Student: The target is a DUF4325 domain-containing protein from Nitrosocosmicus.

Target sequence: MIGMSVVYVEYMKDVFSSTLTMGPDTREELDKTLINVPYTEIILDFSGIKSMSFEFAKEYCSIKNKSNKTVNEVNLPLELMPIMDKASECNSL

Starting minibinder: SDEDLAFQINVRNFPAETLRIVAAYVEMRLADLERDRGRMSEAEYAEERRLLEFQLRYARELIAEREQ

Predicted complex (target, then binder):
Amino acid sequence: MIGMSVVYVEYMKDVFSSTLTMGPDTREELDKTLINVPYTEIILDFSGIKSMSFEFAKEYCSIKNKSNKTVNEVNLPLELMPIMDKASECNSL
Amino acid sequence: SDEDLAFQINVRNFPAETLRIVAAYVEMRLADLERDRGRMSEAEYAEERRLLEFQLRYARELIAEREQ
């Protein structure tokens, strides 16, 4: 799919905070970032993220799976990779 | 370093098209670093430049491997 400007790049810390948890606006912000941008590819930079709740990771993966866009995560800290992997598995089931 | 390893893990399964996008992003980060150099210590600049140059080199090496 070839469309508008090539890539949307966003820092997760700028959209949320260094601590990724579920809050009242989290789903809306994820929709804006992952679905509603006029781009076909997205790079999300996880630099500076200190922690991520399992609930956030599940919602993120759920919305990512709903999106038709290619979402590429970079700089995800090593300690957060297991939480992301677990959340991804739960949404596949 | 942990940052180097995290990048390698994140991108290791990306197809060449995606790696070209990542490389372009890293080039932008290097340009931004040069513009903002006066706002950081020499040590901070040196480490950030080292990391970004590693990321660029690594992404380019992977692109070459995938397009053989």
């Amino acid at each position: 799919m070839i469309g508008m400007s090539v890539v949307y790049v966003e820092y997760m810390k700028d959209v949320f905070s260094s601590t990724l948890t579920m809050g009242p606006d989290t789903r809306e912000e994820l929709d804006k970032t992952l679905i509603n941008v006029p781009y076909t590819e997205i790079i999300l930079d996880f630099s500076g993220i200190k922690s991520m709740s399992f609930e956030f990771a599940k919602e993120y993966c759920s919305i990512k799976n709903k999106s038709n866009k290619t979402v590429n995560e970079v700089n995800l800290p090593l300690e957060l990779m297991p939480i992301m992997d677990k959340a991804s598995e739960c949404n596949s089931l | 370093s942990d940052e180097d390893l995290a990048f390698q893990i994140n991108v290791r399964n990306f197809p060449a098209e995606t790696l070209r996008i990542v490389a372009a992003y890293v080039e932008m980060r290097l340009a931004d670093l040069e513009r903002d150099r006066g706002r950081m210590s020499e040590a901070e600049y040196a480490e950030e430049r080292r990391l970004l140059e590693f990321q660029l080199r690594y992404a380019r090496e992977l692109i070459a491997e995938r397009e053989q």

Tutor: Every structure and binding outcome here is computed rather than measured.

Student: In the binder's first helix, I9 rests on target M81, while N10 touches target V74 and hydrogen-bonds to the N75 and L76 backbone. Would I9->L + N10->Q strengthen or weaken binding?

Tutor: Weaken it, by prediction, so the starting design remains the baseline. No reliable pose emerges to show why.

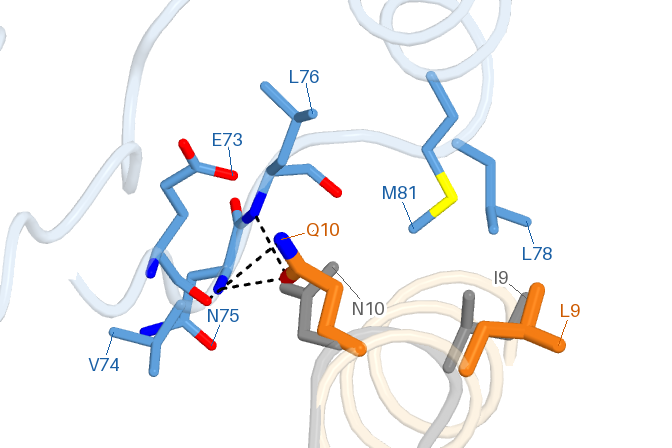
I9->L + N10->Q near target V74, N75, L76 and M81, with old side chains gray, new ones orange and target residues blue. In every panel, a dashed line is a polar contact in that particular model; the text follows the consensus of the predictions, so the two can differ.

Student: In helix 2, I21 contacts target V7, E41 and I43, and Y25 touches target V9 and hydrogen-bonds to D45. Is my colleague right that N10->Q + I21->A + Y25->H binds more poorly?

Tutor: No, it is predicted to bind more strongly and becomes the baseline. Q10 keeps both backbone bonds and reaches target M81. A21 touches only target V7, while H25 keeps the D45 bond and adds Y11. Binder T18 meets target E41, and binder R29 loses its bond to Y11. Smaller side chains may let helix 2 settle better, though no mutation is isolated.

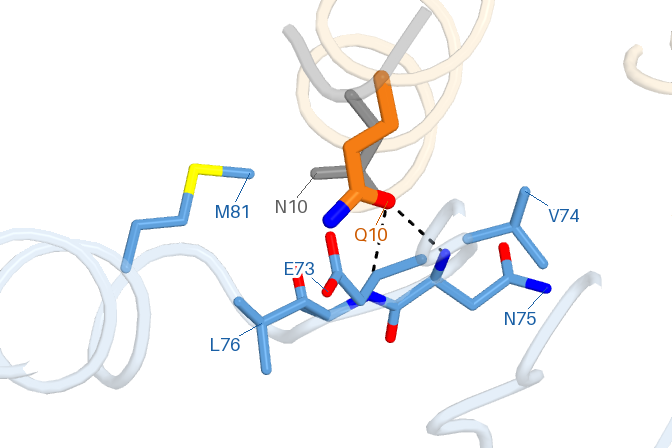
N10->Q beside target V74, N75, L76 and M81.

Student: The binder's loop residue F14 lies against target N72 and V74. Imagine F14->K + H25->Y. How does affinity compare?

Tutor: Predicted affinity is lower, with no dependable pose. Lysine may be a poor substitute for a ring covering valine, but position 25 changes too.

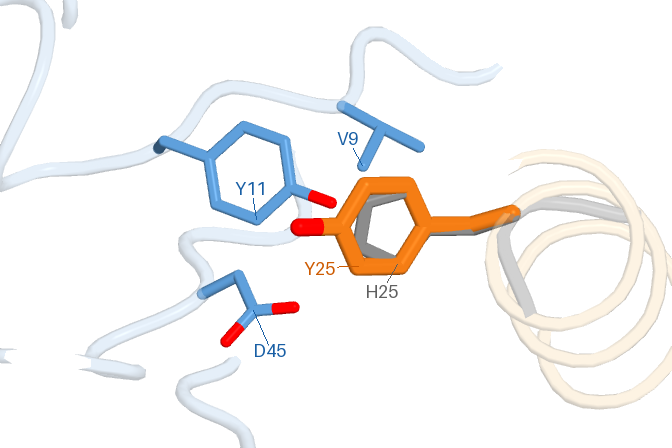
H25->Y overlaid on the baseline pose, near target V9, Y11 and D45.

Student: R12, in that loop, has no lasting target contact. How does R12->K + H25->Y change binding?

Tutor: It erodes predicted binding. K12 makes no lasting contact either, and Y25 still reaches target V9, Y11 and D45. The contacts give no clear explanation, though the smaller histidine may fit better.

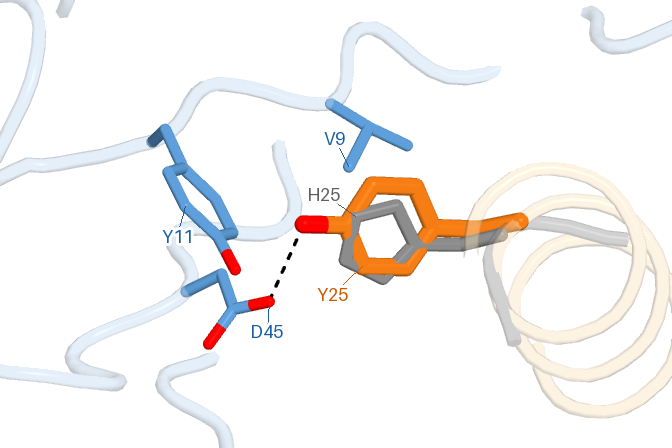
H25->Y beside target V9, Y11 and D45.

Student: Binder V11 grazes target V74. R29, in helix 2, touches target Y11, forms a salt bridge with D45 and hydrogen-bonds to S47. Is V11->T + R29->K stronger or weaker?

Tutor: Much stronger in the prediction, and it becomes the baseline. Both new residues keep their predecessors' contacts, and binder Q10 stops packing against target N75. Lysine preserves the positive charge that suits D45, but the contacts don't explain so large a gain.

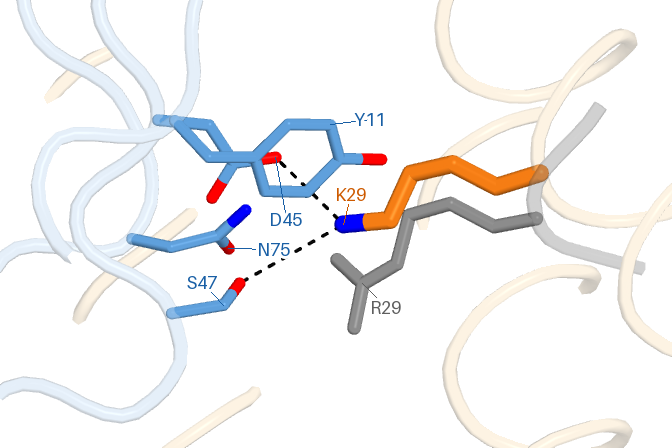
R29->K near target Y11, D45 and S47.

Student: E3, in helix 1, makes no consistent contact, and I9 still meets target M81. My colleague expects E3->D + I9->L to bind more poorly. Does it?

Tutor: No, modelled binding improves, and both mutations join the baseline. D3 has no consistent contact, L9 stays on target M81, and binder Q10 loses target V74. Leucine may suit the helix better, though the cause is unclear. Notice that L9 and Q10, unfavorable together in the starting design, now coexist in the baseline.

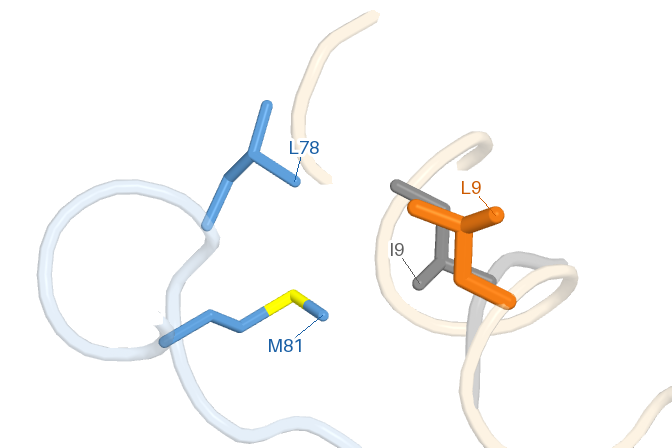
I9->L near target L78 and M81.

Student: L5, in helix 1, leans on target L78, and K29 pairs with target D45 and S47. What affinity would L5->E + K29->E have?

Tutor: Far lower, as computed. E5 still touches target L78, but E29 trades the salt bridge and the S47 bond for a bond to target Y11, to which binder H25 also bonds. Placing negative charges beside an aspartate and a greasy leucine probably costs more than those bonds return.

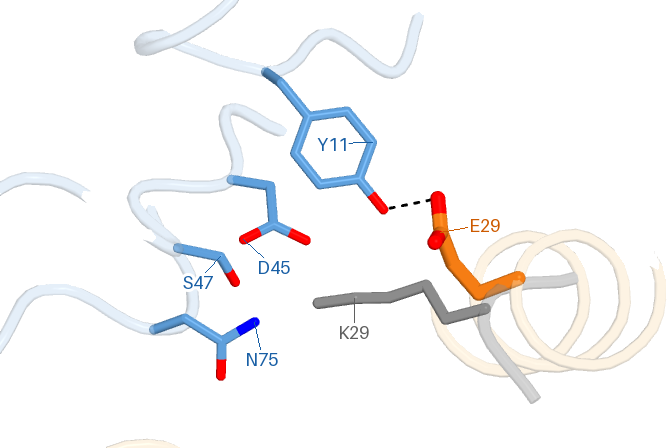
K29->E near target Y11, D45 and S47.

Student: Binder D2 also touches target L78, and Q55, in helix 3, hydrogen-bonds to target N75. What does D2->E + L5->V + Q55->D do?

Tutor: It sharply erodes predicted binding and leaves the pose uncertain. The shorter valine and aspartate might fall short of their partners.

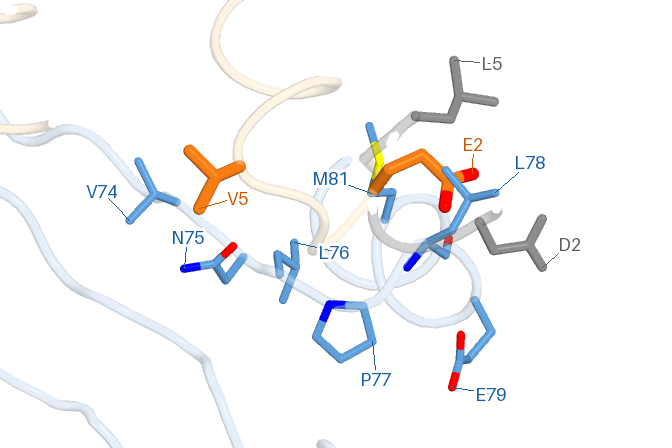
D2->E and L5->V overlaid on the baseline pose, near target L78, E79 and M81.

Student: Q10 bonds to the target backbone at N75 and L76. Would D2->E + Q10->N + K29->R make a stronger or weaker binder?

Tutor: A much weaker one, by prediction. N10 keeps both backbone bonds but packs against target E73 and V74 instead of L76. R29 retains target D45 and S47. E2 comes close to target E79, so repulsion may contribute, although the two reversions could matter as well.

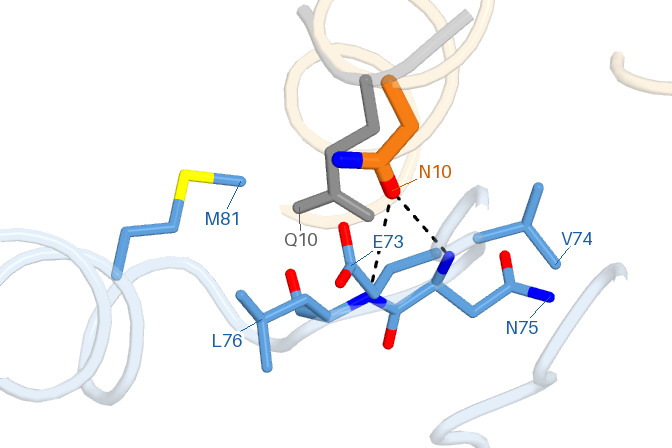
Q10->N beside target E73, V74, N75 and L76.

Student: F7, in helix 1, only brushes target N75. Is my colleague right that F7->L + F14->Y + H25->Y lowers affinity?

Tutor: Yes, predicted affinity drops steeply, without a trustworthy pose. Y14 keeps an aromatic ring, but its effect can't be separated from the other two mutations.

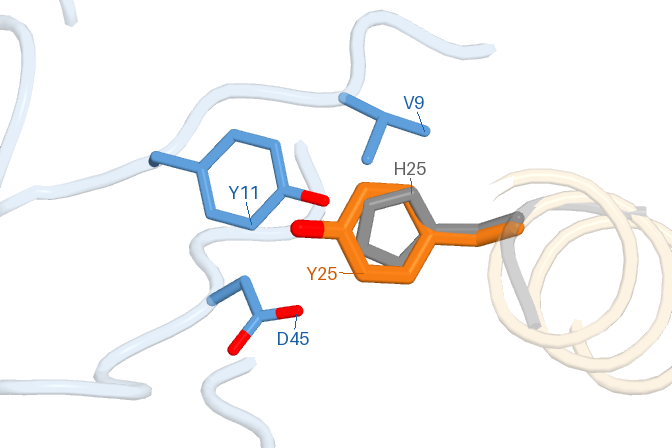
H25->Y overlaid on the baseline pose, beside target V9, Y11 and D45.

Student: V22, in helix 2, lightly touches target I43 and V74. How would Q10->E + V22->M + H25->W compare?

Tutor: Its expected affinity is far lower. E10 keeps the backbone bonds, M22 presses on target I43 and V74, and W25 spreads over target V9, E10, Y11 and D45. Yet binder L5, A6 and L9 lose target L78 and M81. Added bulk on helix 2 may tip helix 1 off that patch.

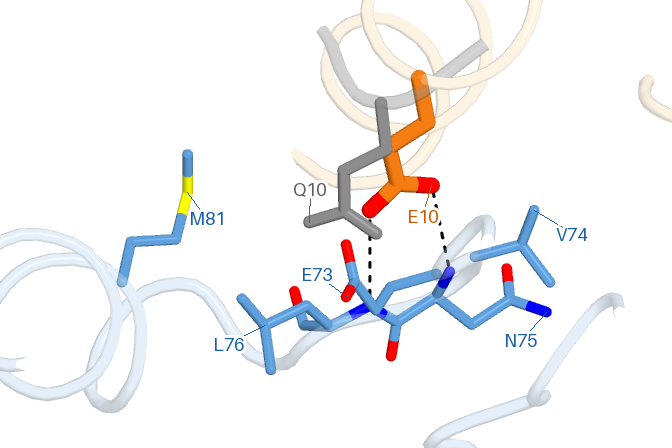
Q10->E near target V74, N75, L76 and M81.

Student: H25 and K29 share target D45 as a partner. How does H25->Y + K29->R affect binding?

Tutor: It greatly weakens computed binding. Both still engage target D45, but Y25 loses target Y11 and R29 loses the S47 bond. The smaller pair seems to fit around this aspartate better.

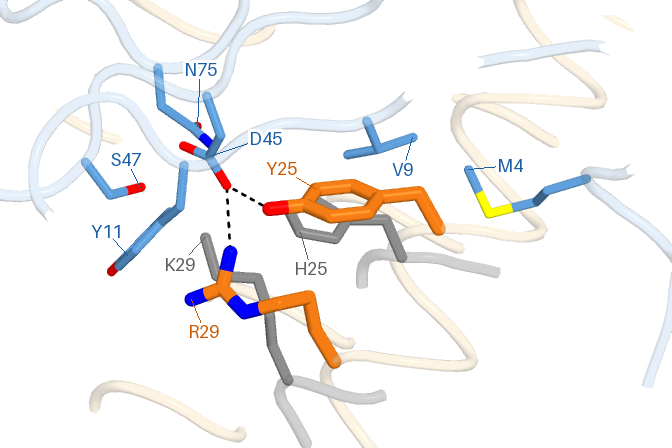
H25->Y + K29->R near target V9, Y11, D45 and S47.

Student: Binder A21 sits against target V7, next to binder V22. Is Q10->K + A21->L + V22->A stronger or weaker?

Tutor: Far weaker in the prediction, with no settled pose. Lysine can donate hydrogen bonds but cannot accept them as glutamine does, which may matter against the target backbone. Leucine might also crowd V7.

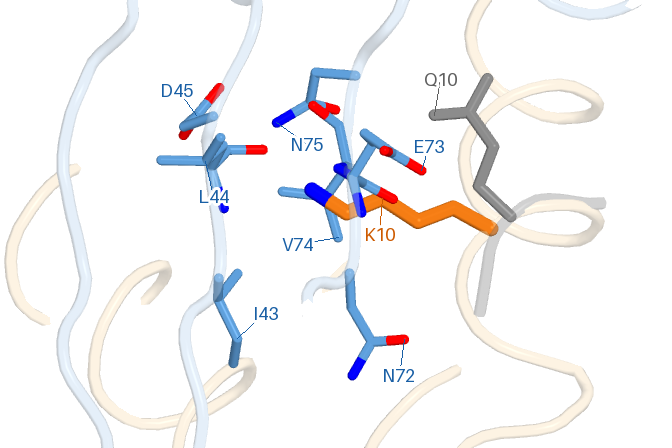
Q10->K overlaid on the baseline pose, near target E73, V74 and N75.

Student: Binder D2, L9 and A21 contact target L78, M81 and V7, respectively. My colleague thinks D2->E + L9->S + A21->R binds more poorly. True?

Tutor: Yes, much more poorly as modelled, and no convincing pose forms. Serine offers methionine little nonpolar surface, and arginine brings bulk and charge to a valine, so either could hurt.

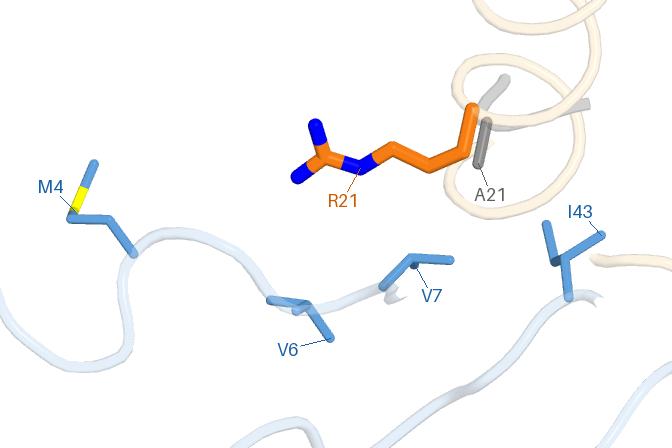
A21->R near target V6, V7 and I43.

Student: A6, in helix 1, contacts target L78, and F14 covers target N72 and V74. Imagine A6->S + F14->L. What happens to affinity?

Tutor: Predicted affinity is far lower. S6 adds a hydrogen bond to the target L76 backbone, and binder Q10 gains one to the E73 backbone and touches V74. However, L14 keeps only target N72. The extra bonds may not make up for the ring's nonpolar cover.

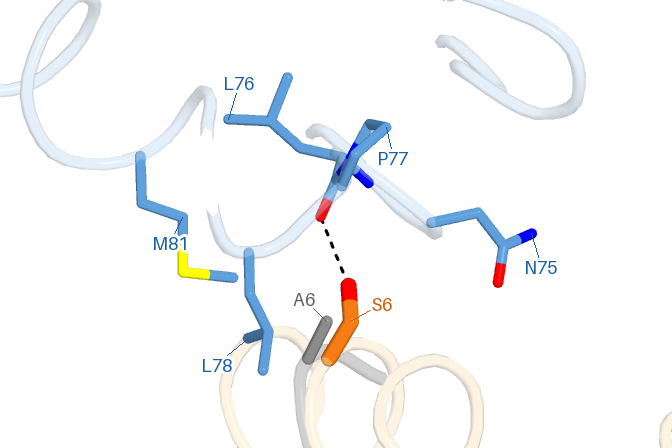
A6->S near target L76, P77 and L78.

Student: Binder D2 and A6 both meet target L78. What does D2->Y + A6->V + F14->S do?

Tutor: It severely erodes expected binding, and the pose is unreliable. Larger residues may crowd L78, while serine removes the ring that lay on target V74.

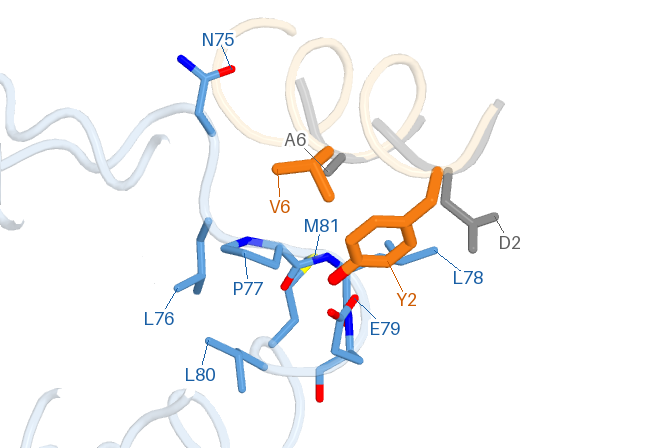
D2->Y and A6->V overlaid on the baseline pose, near target L76, L78 and E79.

Student: Binder L9 meets target M81, Q10 holds the target backbone, and V22 skims target I43 and V74. Would L9->E + Q10->K + V22->I be stronger or weaker?

Tutor: Much weaker, according to the prediction, with no credible pose. Two new charges plausibly suit neither the methionine nor the backbone site.

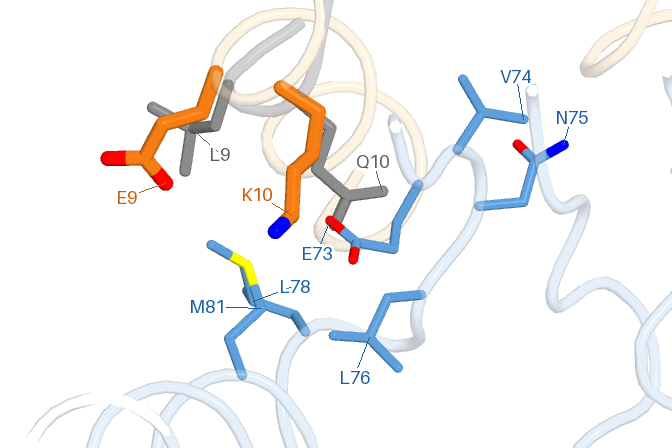
L9->E and Q10->K overlaid on the baseline pose, near target N75, L76 and M81.

Student: Binder T11 grazes target V74, A21 meets V7, and Q55 bonds to N75. Does T11->V + A21->S + Q55->R bind more poorly, as my colleague suspects?

Tutor: Yes, predicted binding falls a long way, and the pose is unresolved. A hydroxyl beside V7 or a disrupted N75 bond could contribute, but the cause remains open.

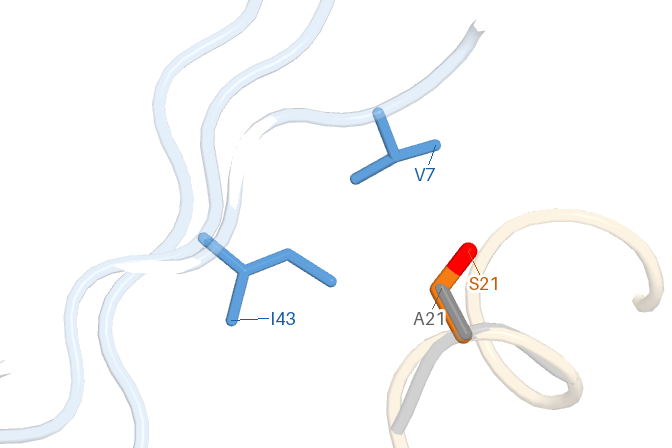
A21->S overlaid on the baseline pose, near target V7 and I43.

Student: M28, in helix 2, just reaches target Y11. With A6 on target L78 and K29 on target D45, how would A6->Q + M28->Y + K29->E compare?

Tutor: Its computed affinity is far lower, with no well-defined pose. Charge reversal beside D45 is again a suspect, and glutamine may be too large at position 6.

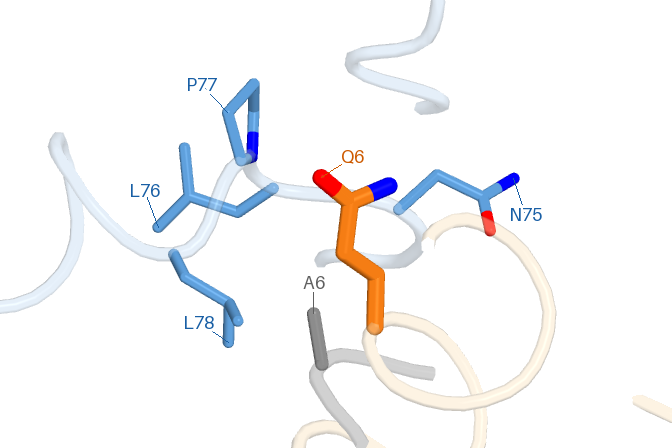
A6->Q near target L76, P77 and L78.

Student: Which design is best overall?

Tutor: The baseline carrying E3->D + I9->L + N10->Q + V11->T + I21->A + Y25->H + R29->K. It is predicted to bind far better than the start, with a confidently modelled interface.

Final sequence: SDDDLAFQLQTRNFPAETLRAVAAHVEMKLADLERDRGRMSEAEYAEERRLLEFQLRYARELIAEREQ

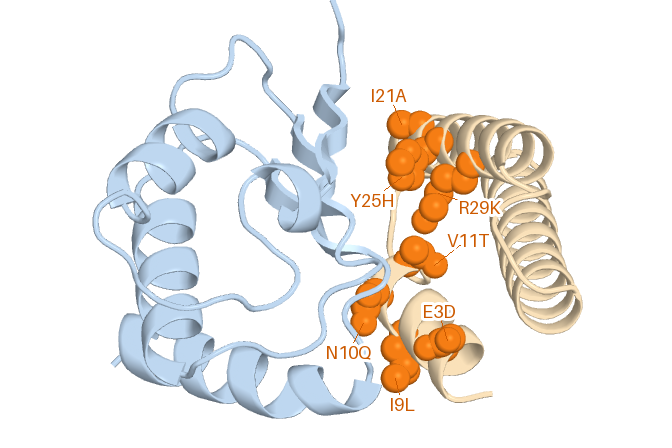
The whole final complex, with the target pale blue, the binder pale orange and side chains that differ from the start as orange spheres.

Student: What does this target want from a binder?

Tutor: Since the mutations come in groups, each preference is an inference. In helix 1, the predictions favor nonpolar cover for target L78 and M81, supplied by L5, a small A6 and L9, with D2 at the edge. Position 10 favors a neutral amide, here glutamine, bonding to the target N75 and L76 backbone. In the loop, phenylalanine at 14 covers target N72 and V74.

In helix 2, they favor compact residues against the target's strands: T18 bonding to E41 and touching I43, A21 on V7, and H25 on V9 and Y11 while bonding to D45. Position 29 favors a positive lysine reaching target D45 and S47. From helix 3, the neutral Q55 bonds to target N75.

The predictions disfavor variants with acids at binder positions 5 or 29, polar residues at 9, charges at 10 or 55, replacements for F14, or extra bulk at 6, 21 or 25. They also warn against gaining new hydrogen bonds at the expense of the nonpolar contacts or the D45 salt bridge.